An antibody Fv against a DUF7674 domain-containing protein

The target was a DUF7674 domain-containing protein from Rhodobacterales: MLTQFTLLDDLRATCPDFAPQIDAFVALYGPRPDLPLYLLMGDLVVTCSQRLAAGHEDGVQRLFDQIERWIATGDRYVHDLAIAGFLEDAQNANLHRGTAPADFLRFLGPRSARSWQHVQAFWTRGMPIPRE

The starting binder was an antibody Fv: VH: EVQLQESGPSLVKPSQTLSLTCSVTGDSITSDDWSWIRKFPGNKLEYMGYISFSGSTNYHPSLKSRISITRDTSKNQHYLQLSSVTTEDTATYYCANGDLDYWGEGTLVTVSA VL: DIVLTQSPATLSVTPGDSVSLSCRASQSISILLHWYQQKSHESPRLLIKYVDVRESGIPSRFSGSGSGTDFTLSINSVETEDFGMYFCQQDRFNPTTFGGGTKLEIK

In silico complex, binder last:
Amino acid sequence: MLTQFTLLDDLRATCPDFAPQIDAFVALYGPRPDLPLYLLMGDLVVTCSQRLAAGHEDGVQRLFDQIERWIATGDRYVHDLAIAGFLEDAQNANLHRGTAPADFLRFLGPRSARSWQHVQAFWTRGMPIPRE
Amino acid sequence: EVQLQESGPSLVKPSQTLSLTCSVTGDSITSDDWSWIRKFPGNKLEYMGYISFSGSTNYHPSLKSRISITRDTSKNQHYLQLSSVTTEDTATYYCANGDLDYWGEGTLVTVSA
Amino acid sequence: DIVLTQSPATLSVTPGDSVSLSCRASQSISILLHWYQQKSHESPRLLIKYVDVRESGIPSRFSGSGSGTDFTLSINSVETEDFGMYFCQQDRFNPTTFGGGTKLEIK
Repeated sequence: MLTQFTLLDDLRATCPDFAPQIDAFVALYGPRPDLPLYLLMGDLVVTCSQRLAAGHEDGVQRLFDQIERWIATGDRYVHDLAIAGFLEDAQNANLHRGTAPADFLRFLGPRSARSWQHVQAFWTRGMPIPRE
Repeated sequence: EVQLQESGPSLVKPSQTLSLTCSVTGDSITSDDWSWIRKFPGNKLEYMGYISFSGSTNYHPSLKSRISITRDTSKNQHYLQLSSVTTEDTATYYCANGDLDYWGEGTLVTVSA
Repeated sequence: DIVLTQSPATLSVTPGDSVSLSCRASQSISILLHWYQQKSHESPRLLIKYVDVRESGIPSRFSGSGSGTDFTLSINSVETEDFGMYFCQQDRFNPTTFGGGTKLEIK
């Protein structure tokens, strides 16, 4: 099961385009067991936006595929990080560099798309984000 | 644990509307998306569509003109309606959650004159 | 629609054999490929999600591999309870589609 302690090694392996960014993050904040992974999620959103604006979609798609996997198969921490960390930041227009939040929609898998909708509903209608 | 059970008539005449109910226990239907899937004779599975946690729907394009998925949150049930049926709609109908990890037992619906 | 082609259609084996079931997608579906088992008179049961993640309660003799267009379900040392139909399913592209199935039967 994917946990907050195995996540970065898994992400390096599955998303090699982002490995240098992850290494720089670890060099800045660690090593330590309580790395501020929510900050990293925002950094990854900015990078996804920059890559998409430059026409480099394959790495963006790979990262979104992992977010889908985190929601579906990660522990509680990883599940919440994917939704309240990554997807919430991806909806923040201030983190986009030449893109808009809607430009990410085509990269969402089905679980991510439902969670994206829940995050929007939470902010606009007060509906709870599903999951125990 | 979440449990799903299909109910409805097992025989429907051509041109009529097939109507099925999925009863959900063990969780609120507002906590997930809910799907309908059918299995034709010959073991072919077809995903028909779903109703989301918020009540919006998504349908297989080939069925969009004939299908309606609705819900009643007070009864914790969701419903399939398929209009203008033909013998080609004969299948076992399953309800499931959005991730397709909880399935009902299935109900055989035969469309015959 | 994404066509998932499963092969072989039927696989006849003796308990204890190890087997591989193939699923091939008509275009890349990345890692959004899932495997189901359906025994006679039962509902489909999710075995493996996202290519290689076993669902809770699924024995370790089941494993999955692949990415893109070519995927494999492996069963190491088939047991008598494993006989039945196996389906792959993709949800990368709408509509969600299923493969035609592989029947695993006793020889």

Numbering is sequential along each chain rather than by an antibody scheme, and residues given without a heavy-chain or light-chain label belong to the target. All structures and outcomes described here were computed from a structural model and remain plausible but unverified predictions.

The site comprised two largely helical stretches. The first, from Q61 to T73, faced the light chain and included the acidic D65 and E68. The second, from P110 to H118, presented the basic R111 and R114. Heavy-chain D99 formed salt bridges with both arginines, heavy-chain D33 paired with R114, and heavy-chain F53 lay against Q117, H118 and M127. The starting Fv was the first lead, and each mutant was made from, and compared with, the lead current at the time.

1. Applied to the current lead, light-chain S30→F was predicted to disfavor binding strongly. The serine, in CDR-L1, had formed a hydrogen bond with D65, and the mutant could not be placed reliably on the target. A phenyl ring offers a carboxylate no hydroxyl and needs much more room, so either the lost bond or the added bulk may have been responsible. The serine was kept.

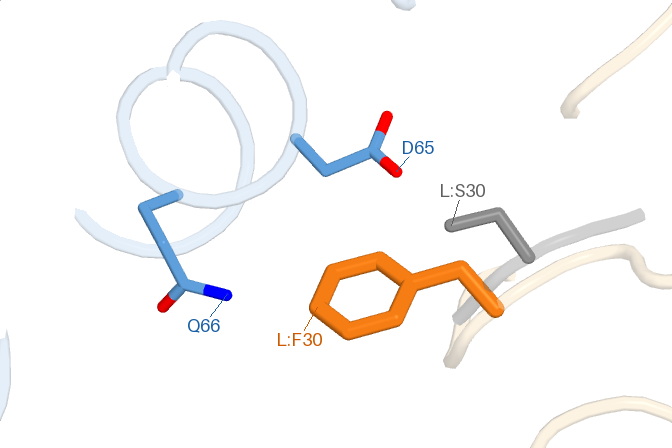
Light-chain S30→F is shown near D65 and Q66, with the old side chain gray, the new one orange and the target's residues blue. Only one of the repeated predictions is pictured each time, with dashes for its possible hydrogen bonds; only those that persist from model to model count as bonds in the text.

2. With heavy-chain D33→H / light-chain Y50→N, the Fv ranked far below the current lead in predicted binding. The CDR-H1 aspartate had been salt-bridged to R114, while the CDR-L2 tyrosine had hydrogen-bonded to E68 and rested against it and A72. No dependable binding geometry emerged for the mutant. Histidine lacks the negative charge and asparagine covers less surface than tyrosine, but their effects could not be separated. Neither was retained.

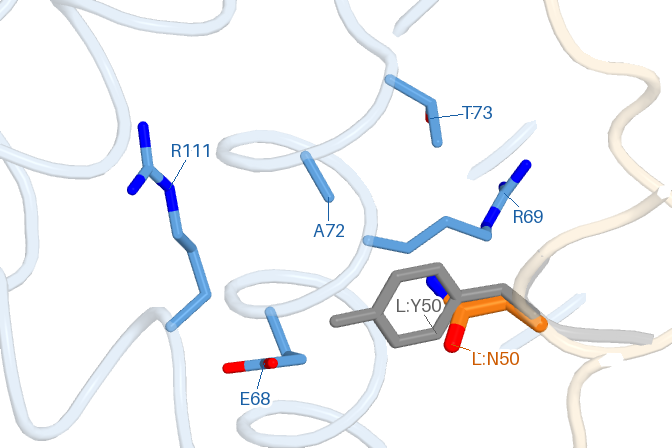
Light-chain Y50→N is shown near E68, R69, A72 and T73, with the mutant laid onto the earlier design's pose.

3. Light-chain R92→L was, by prediction, a large setback. This CDR-L3 arginine had made hydrogen bonds to Q61 and the backbone of R106. A leucine side chain can make neither, which may explain why the model found no convincing arrangement for the complex. The lead was unchanged.

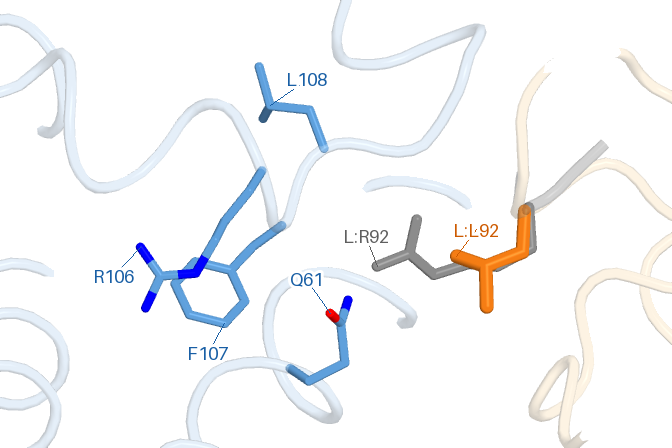
Light-chain R92→L is shown near Q61, R106, F107 and L108, with the mutant superimposed on the earlier design's pose.

4. For the light-chain L32→F mutant, the computed verdict was an improved binder. The CDR-L1 leucine had only grazed D65, G109 and P110, whereas phenylalanine settled against all of them and E68 as well. The broader ring apparently filled space between the two stretches of the site, where glycine and proline offer a good surface for an aromatic side chain. This mutant became the current lead.

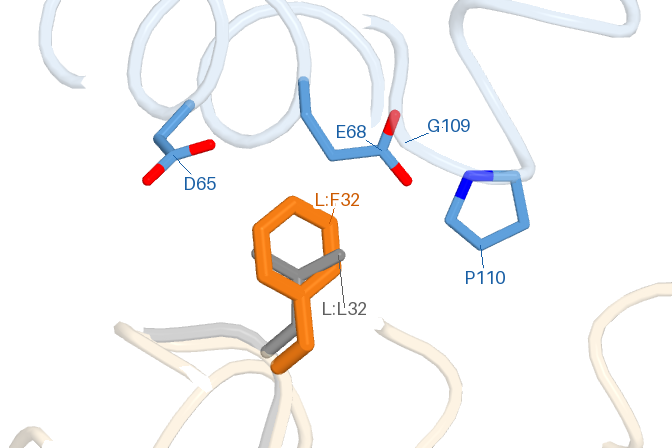
Light-chain L32→F is shown with D65, E68, G109 and P110.

5. Light-chain R92→L was modeled again, now in the new lead, and it appeared to impair binding severely. The arginine had retained its hydrogen bond to Q61, and with leucine the placement of the Fv was once more uncertain. The added packing of light-chain F32 evidently did not compensate, and the arginine stayed.

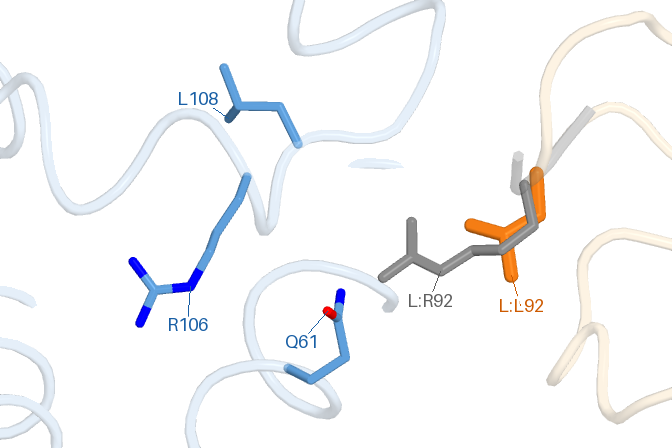
Light-chain R92→L is shown with Q61, R106 and L108.

6. Applied to the current lead, light-chain Y50→M was predicted to favor binding. The tyrosine's hydrogen bond to E68 was lost, but methionine preserved the packing against E68 and A72 and extended it to R69 and T73. The neighboring framework residue, light-chain K49, also came to rest against A72. A flexible, nonpolar side chain probably followed the helix surface well enough to outweigh the lost bond. The replacement was carried forward.

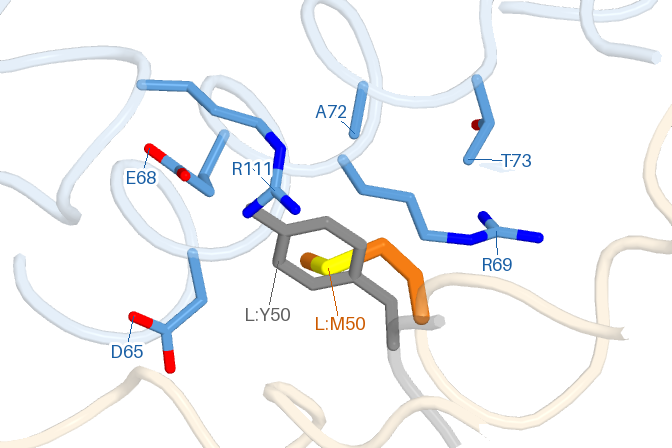
Light-chain Y50→M is shown with nearby residues including E68, R69, A72 and T73.

7. With light-chain D91→W, the Fv was expected to bind far less well than the current lead. In that lead the CDR-L3 aspartate lay against P110 and formed a salt bridge with R111. Tryptophan removed the charge and introduced a large ring, either of which could account for the lack of a trustworthy model of the complex. It was not adopted.

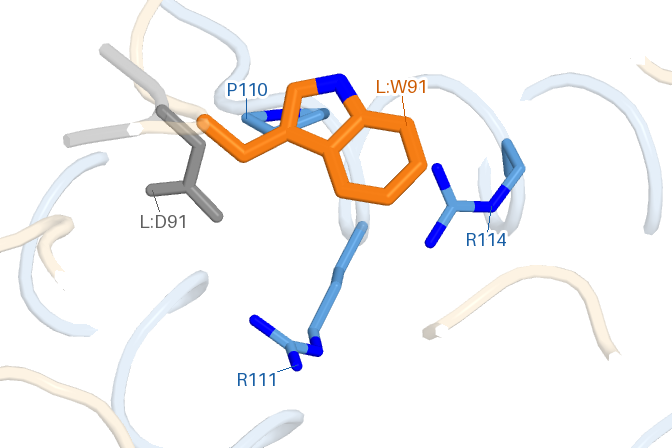
Light-chain D91→W is shown with P110, R111 and R114.

8. Heavy-chain F53→Y was a predicted setback. The CDR-H2 phenylalanine of the current lead lay across R114, Q117 and H118. Tyrosine gained a hydrogen bond to H118 but packed against that residue alone, and a salt bridge between heavy-chain D32 and R114 disappeared. Accommodating the hydroxyl seemed to cost more than the new bond returned, and the lead stood.

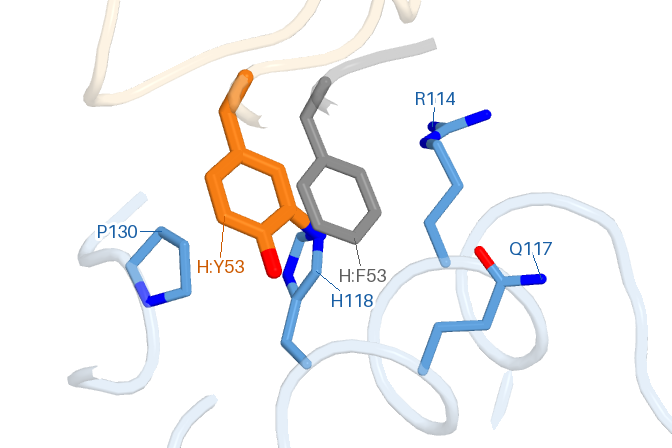
Heavy-chain F53→Y is shown with R114, Q117, H118 and P130.

9. For heavy-chain F53→Y / light-chain S30→Y, the model's verdict was an impaired binder. The Fv shifted on the target. Heavy-chain Y53 left R114 and Q117, lay against H118, M127 and P130, and hydrogen-bonded to the backbone of P128. Light-chain Y30 touched D65 but formed its hydrogen bond with Q66 instead. Elsewhere, light-chain R92 exchanged its bond to Q61 for a salt bridge with D65, and light-chain F32 lost G109 and P110. The new contacts apparently did not repay those surrendered, and neither replacement was kept.

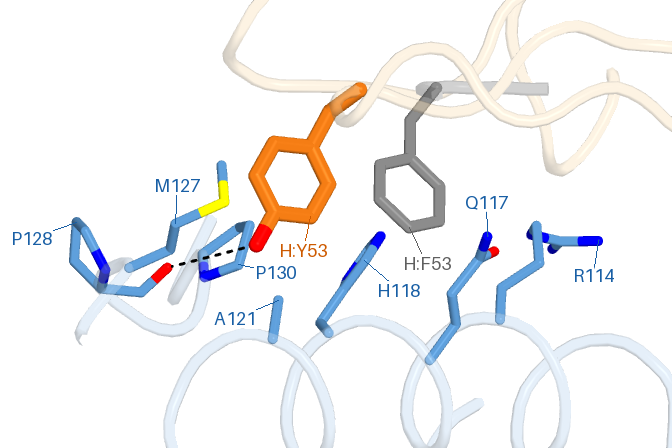
Heavy-chain F53→Y is shown with nearby residues including R114, H118, M127, P128 and P130.

10. When light-chain R92→S was modeled, it appeared to weaken binding greatly. The arginine that had bonded to Q61 was gone, and the mutant had no well-defined position on the target. Since a small polar residue failed as leucine had, the position probably depended on arginine's reach or charge rather than on polarity alone. The lead remained as it was.

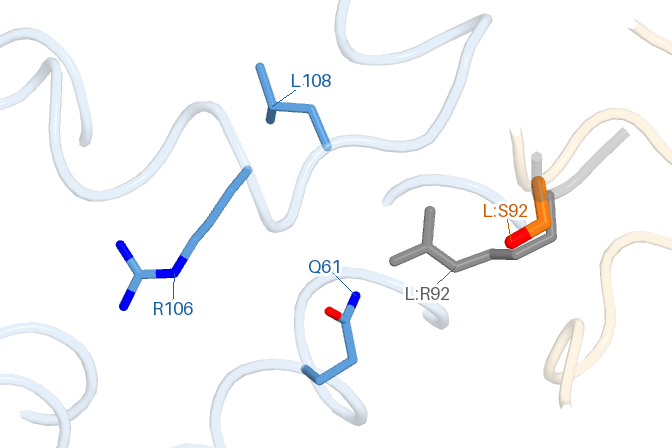
Light-chain R92→S is shown with Q61, R106 and L108.

11. Applied to the current lead, heavy-chain D33→W was computed to disfavor binding. Tryptophan maintained contact with R114 and reached Q117, but it could not reproduce the aspartate's salt bridge, and heavy-chain F53 lost its own contact with R114. Extra surface seemed a poor substitute for a complementary charge, and the aspartate was retained.

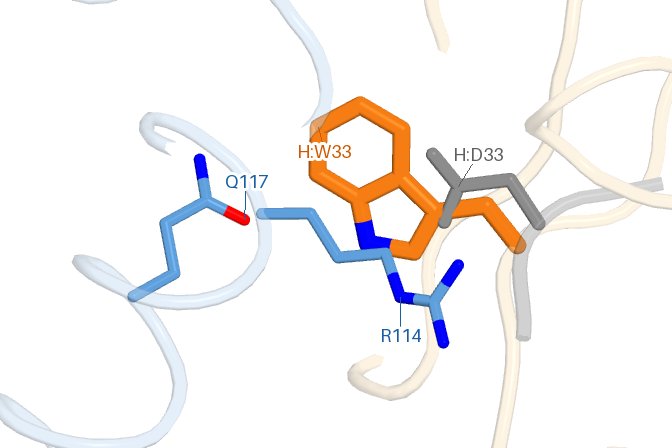
Heavy-chain D33→W is shown with R114 and Q117.

12. With light-chain D91→E, the Fv fell far below the current lead in predicted binding. Glutamate preserved both the contact with P110 and the salt bridge to R111. Its longer side chain, however, brought the carboxylate close to E68, and light-chain K49 no longer packed against A72. Repulsion between the acids was the likely cost of this seemingly conservative replacement, which was discarded.

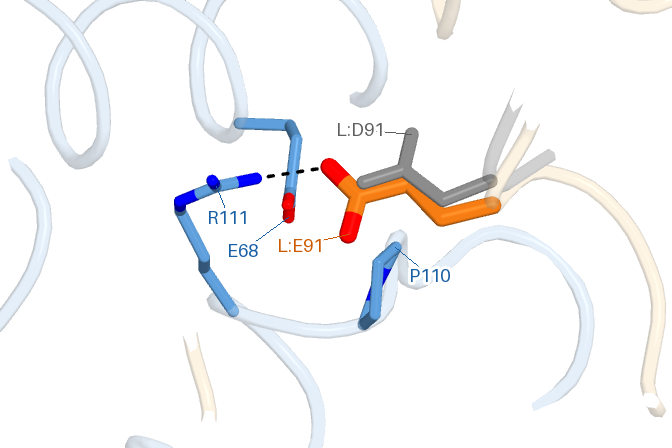
Light-chain D91→E is shown with E68, P110 and R111.

13. Heavy-chain S31→T / light-chain V53→T was a predicted improvement. In CDR-H1, the serine had made no persistent contact, and threonine merely brushed H118 and P130. In CDR-L2, threonine rested against T73 as valine had. These small differences did not explain the gain, and neither replacement could be credited alone. Both entered the current lead.

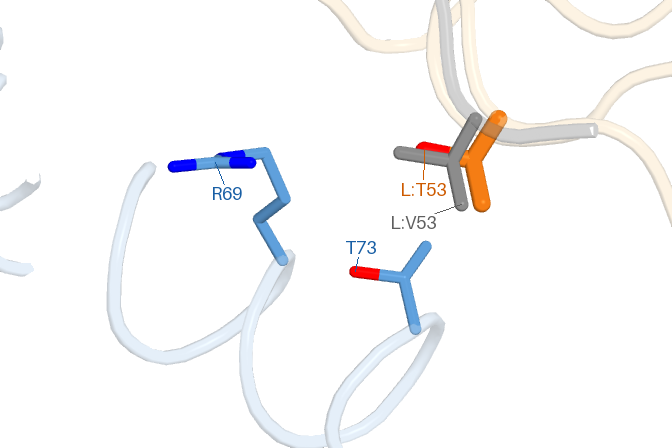
Light-chain V53→T is shown with R69 and T73.

14. For the light-chain I31→N mutant, the computed verdict was a greatly impaired binder. The CDR-L1 isoleucine had lain against D65 and R69, whereas asparagine made no lasting contact, and light-chain M50 also lost its packing against E68. Although D65 and R69 are charged, it was probably their aliphatic portions that this position recognized. The isoleucine stayed.

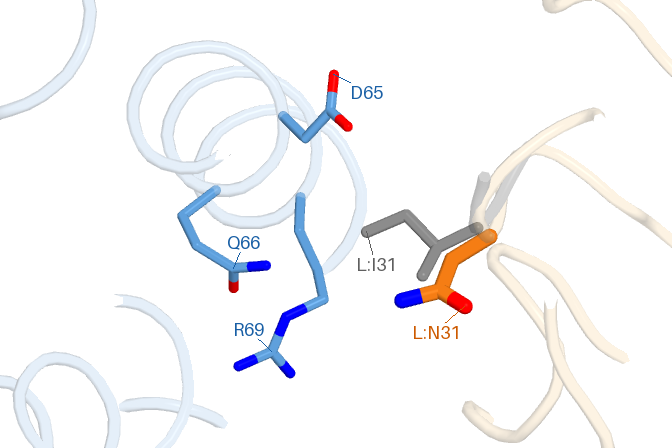
Light-chain I31→N is shown with D65, Q66 and R69.

15. The replacement modeled here was heavy-chain D33→S, and it appeared to impair binding. Where aspartate had packed and formed a salt bridge with R114, serine scarcely reached it. A small neutral residue had thus lost ground just as the large tryptophan had, which pointed to charge as the important property. The mutant was set aside.

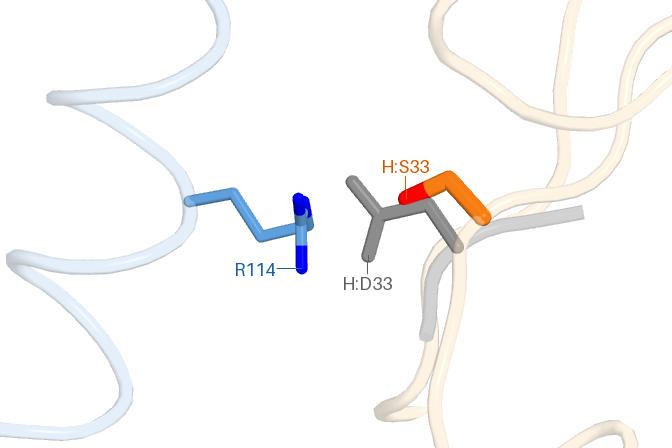
Heavy-chain D33→S is shown with R114.

The best design carried heavy-chain S31→T and light-chain L32→F / Y50→M / V53→T. It was predicted to bind far better than the starting Fv, and its interface was modeled with confidence.

Its sequence was: VH: EVQLQESGPSLVKPSQTLSLTCSVTGDSITTDDWSWIRKFPGNKLEYMGYISFSGSTNYHPSLKSRISITRDTSKNQHYLQLSSVTTEDTATYYCANGDLDYWGEGTLVTVSA VL: DIVLTQSPATLSVTPGDSVSLSCRASQSISIFLHWYQQKSHESPRLLIKMVDTRESGIPSRFSGSGSGTDFTLSINSVETEDFGMYFCQQDRFNPTTFGGGTKLEIK

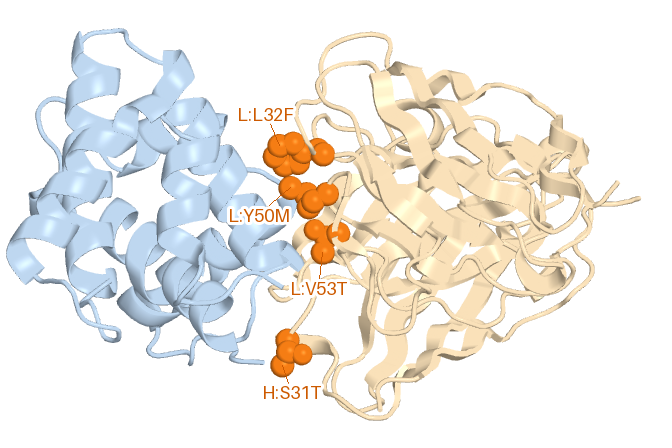
The whole final complex is shown with the target pale blue, the binder pale orange and the side chains that differ from the start as orange spheres.

Taken together, the predictions favored acidic side chains opposite R111 and R114, supplied by heavy-chain D32, D33 and D99 and light-chain D91, although heavy-chain D32 and D99 were never varied. They favored nonpolar packing along the helices: light-chain I31 against D65 and R69, aromatic light-chain F32 spanning the two stretches, flexible light-chain M50 over the surface from E68 to T73, and heavy-chain F53 across R114, Q117 and H118. Polar anchors came from the small hydroxyl of light-chain S30 at D65, the unvaried light-chain K49 at the backbone of A72, and the long, basic light-chain R92, which in the final design engaged both Q61 and D65. Heavy-chain T31 and light-chain T53 were supported only as a pair.

The predictions argued against neutralizing heavy-chain D33, shortening light-chain R92 to an uncharged residue, placing a bulky ring at light-chain position 30 or 91, and extending the acid at light-chain position 91 toward E68. They also discouraged trading established packing for polarity at light-chain I31 or heavy-chain F53.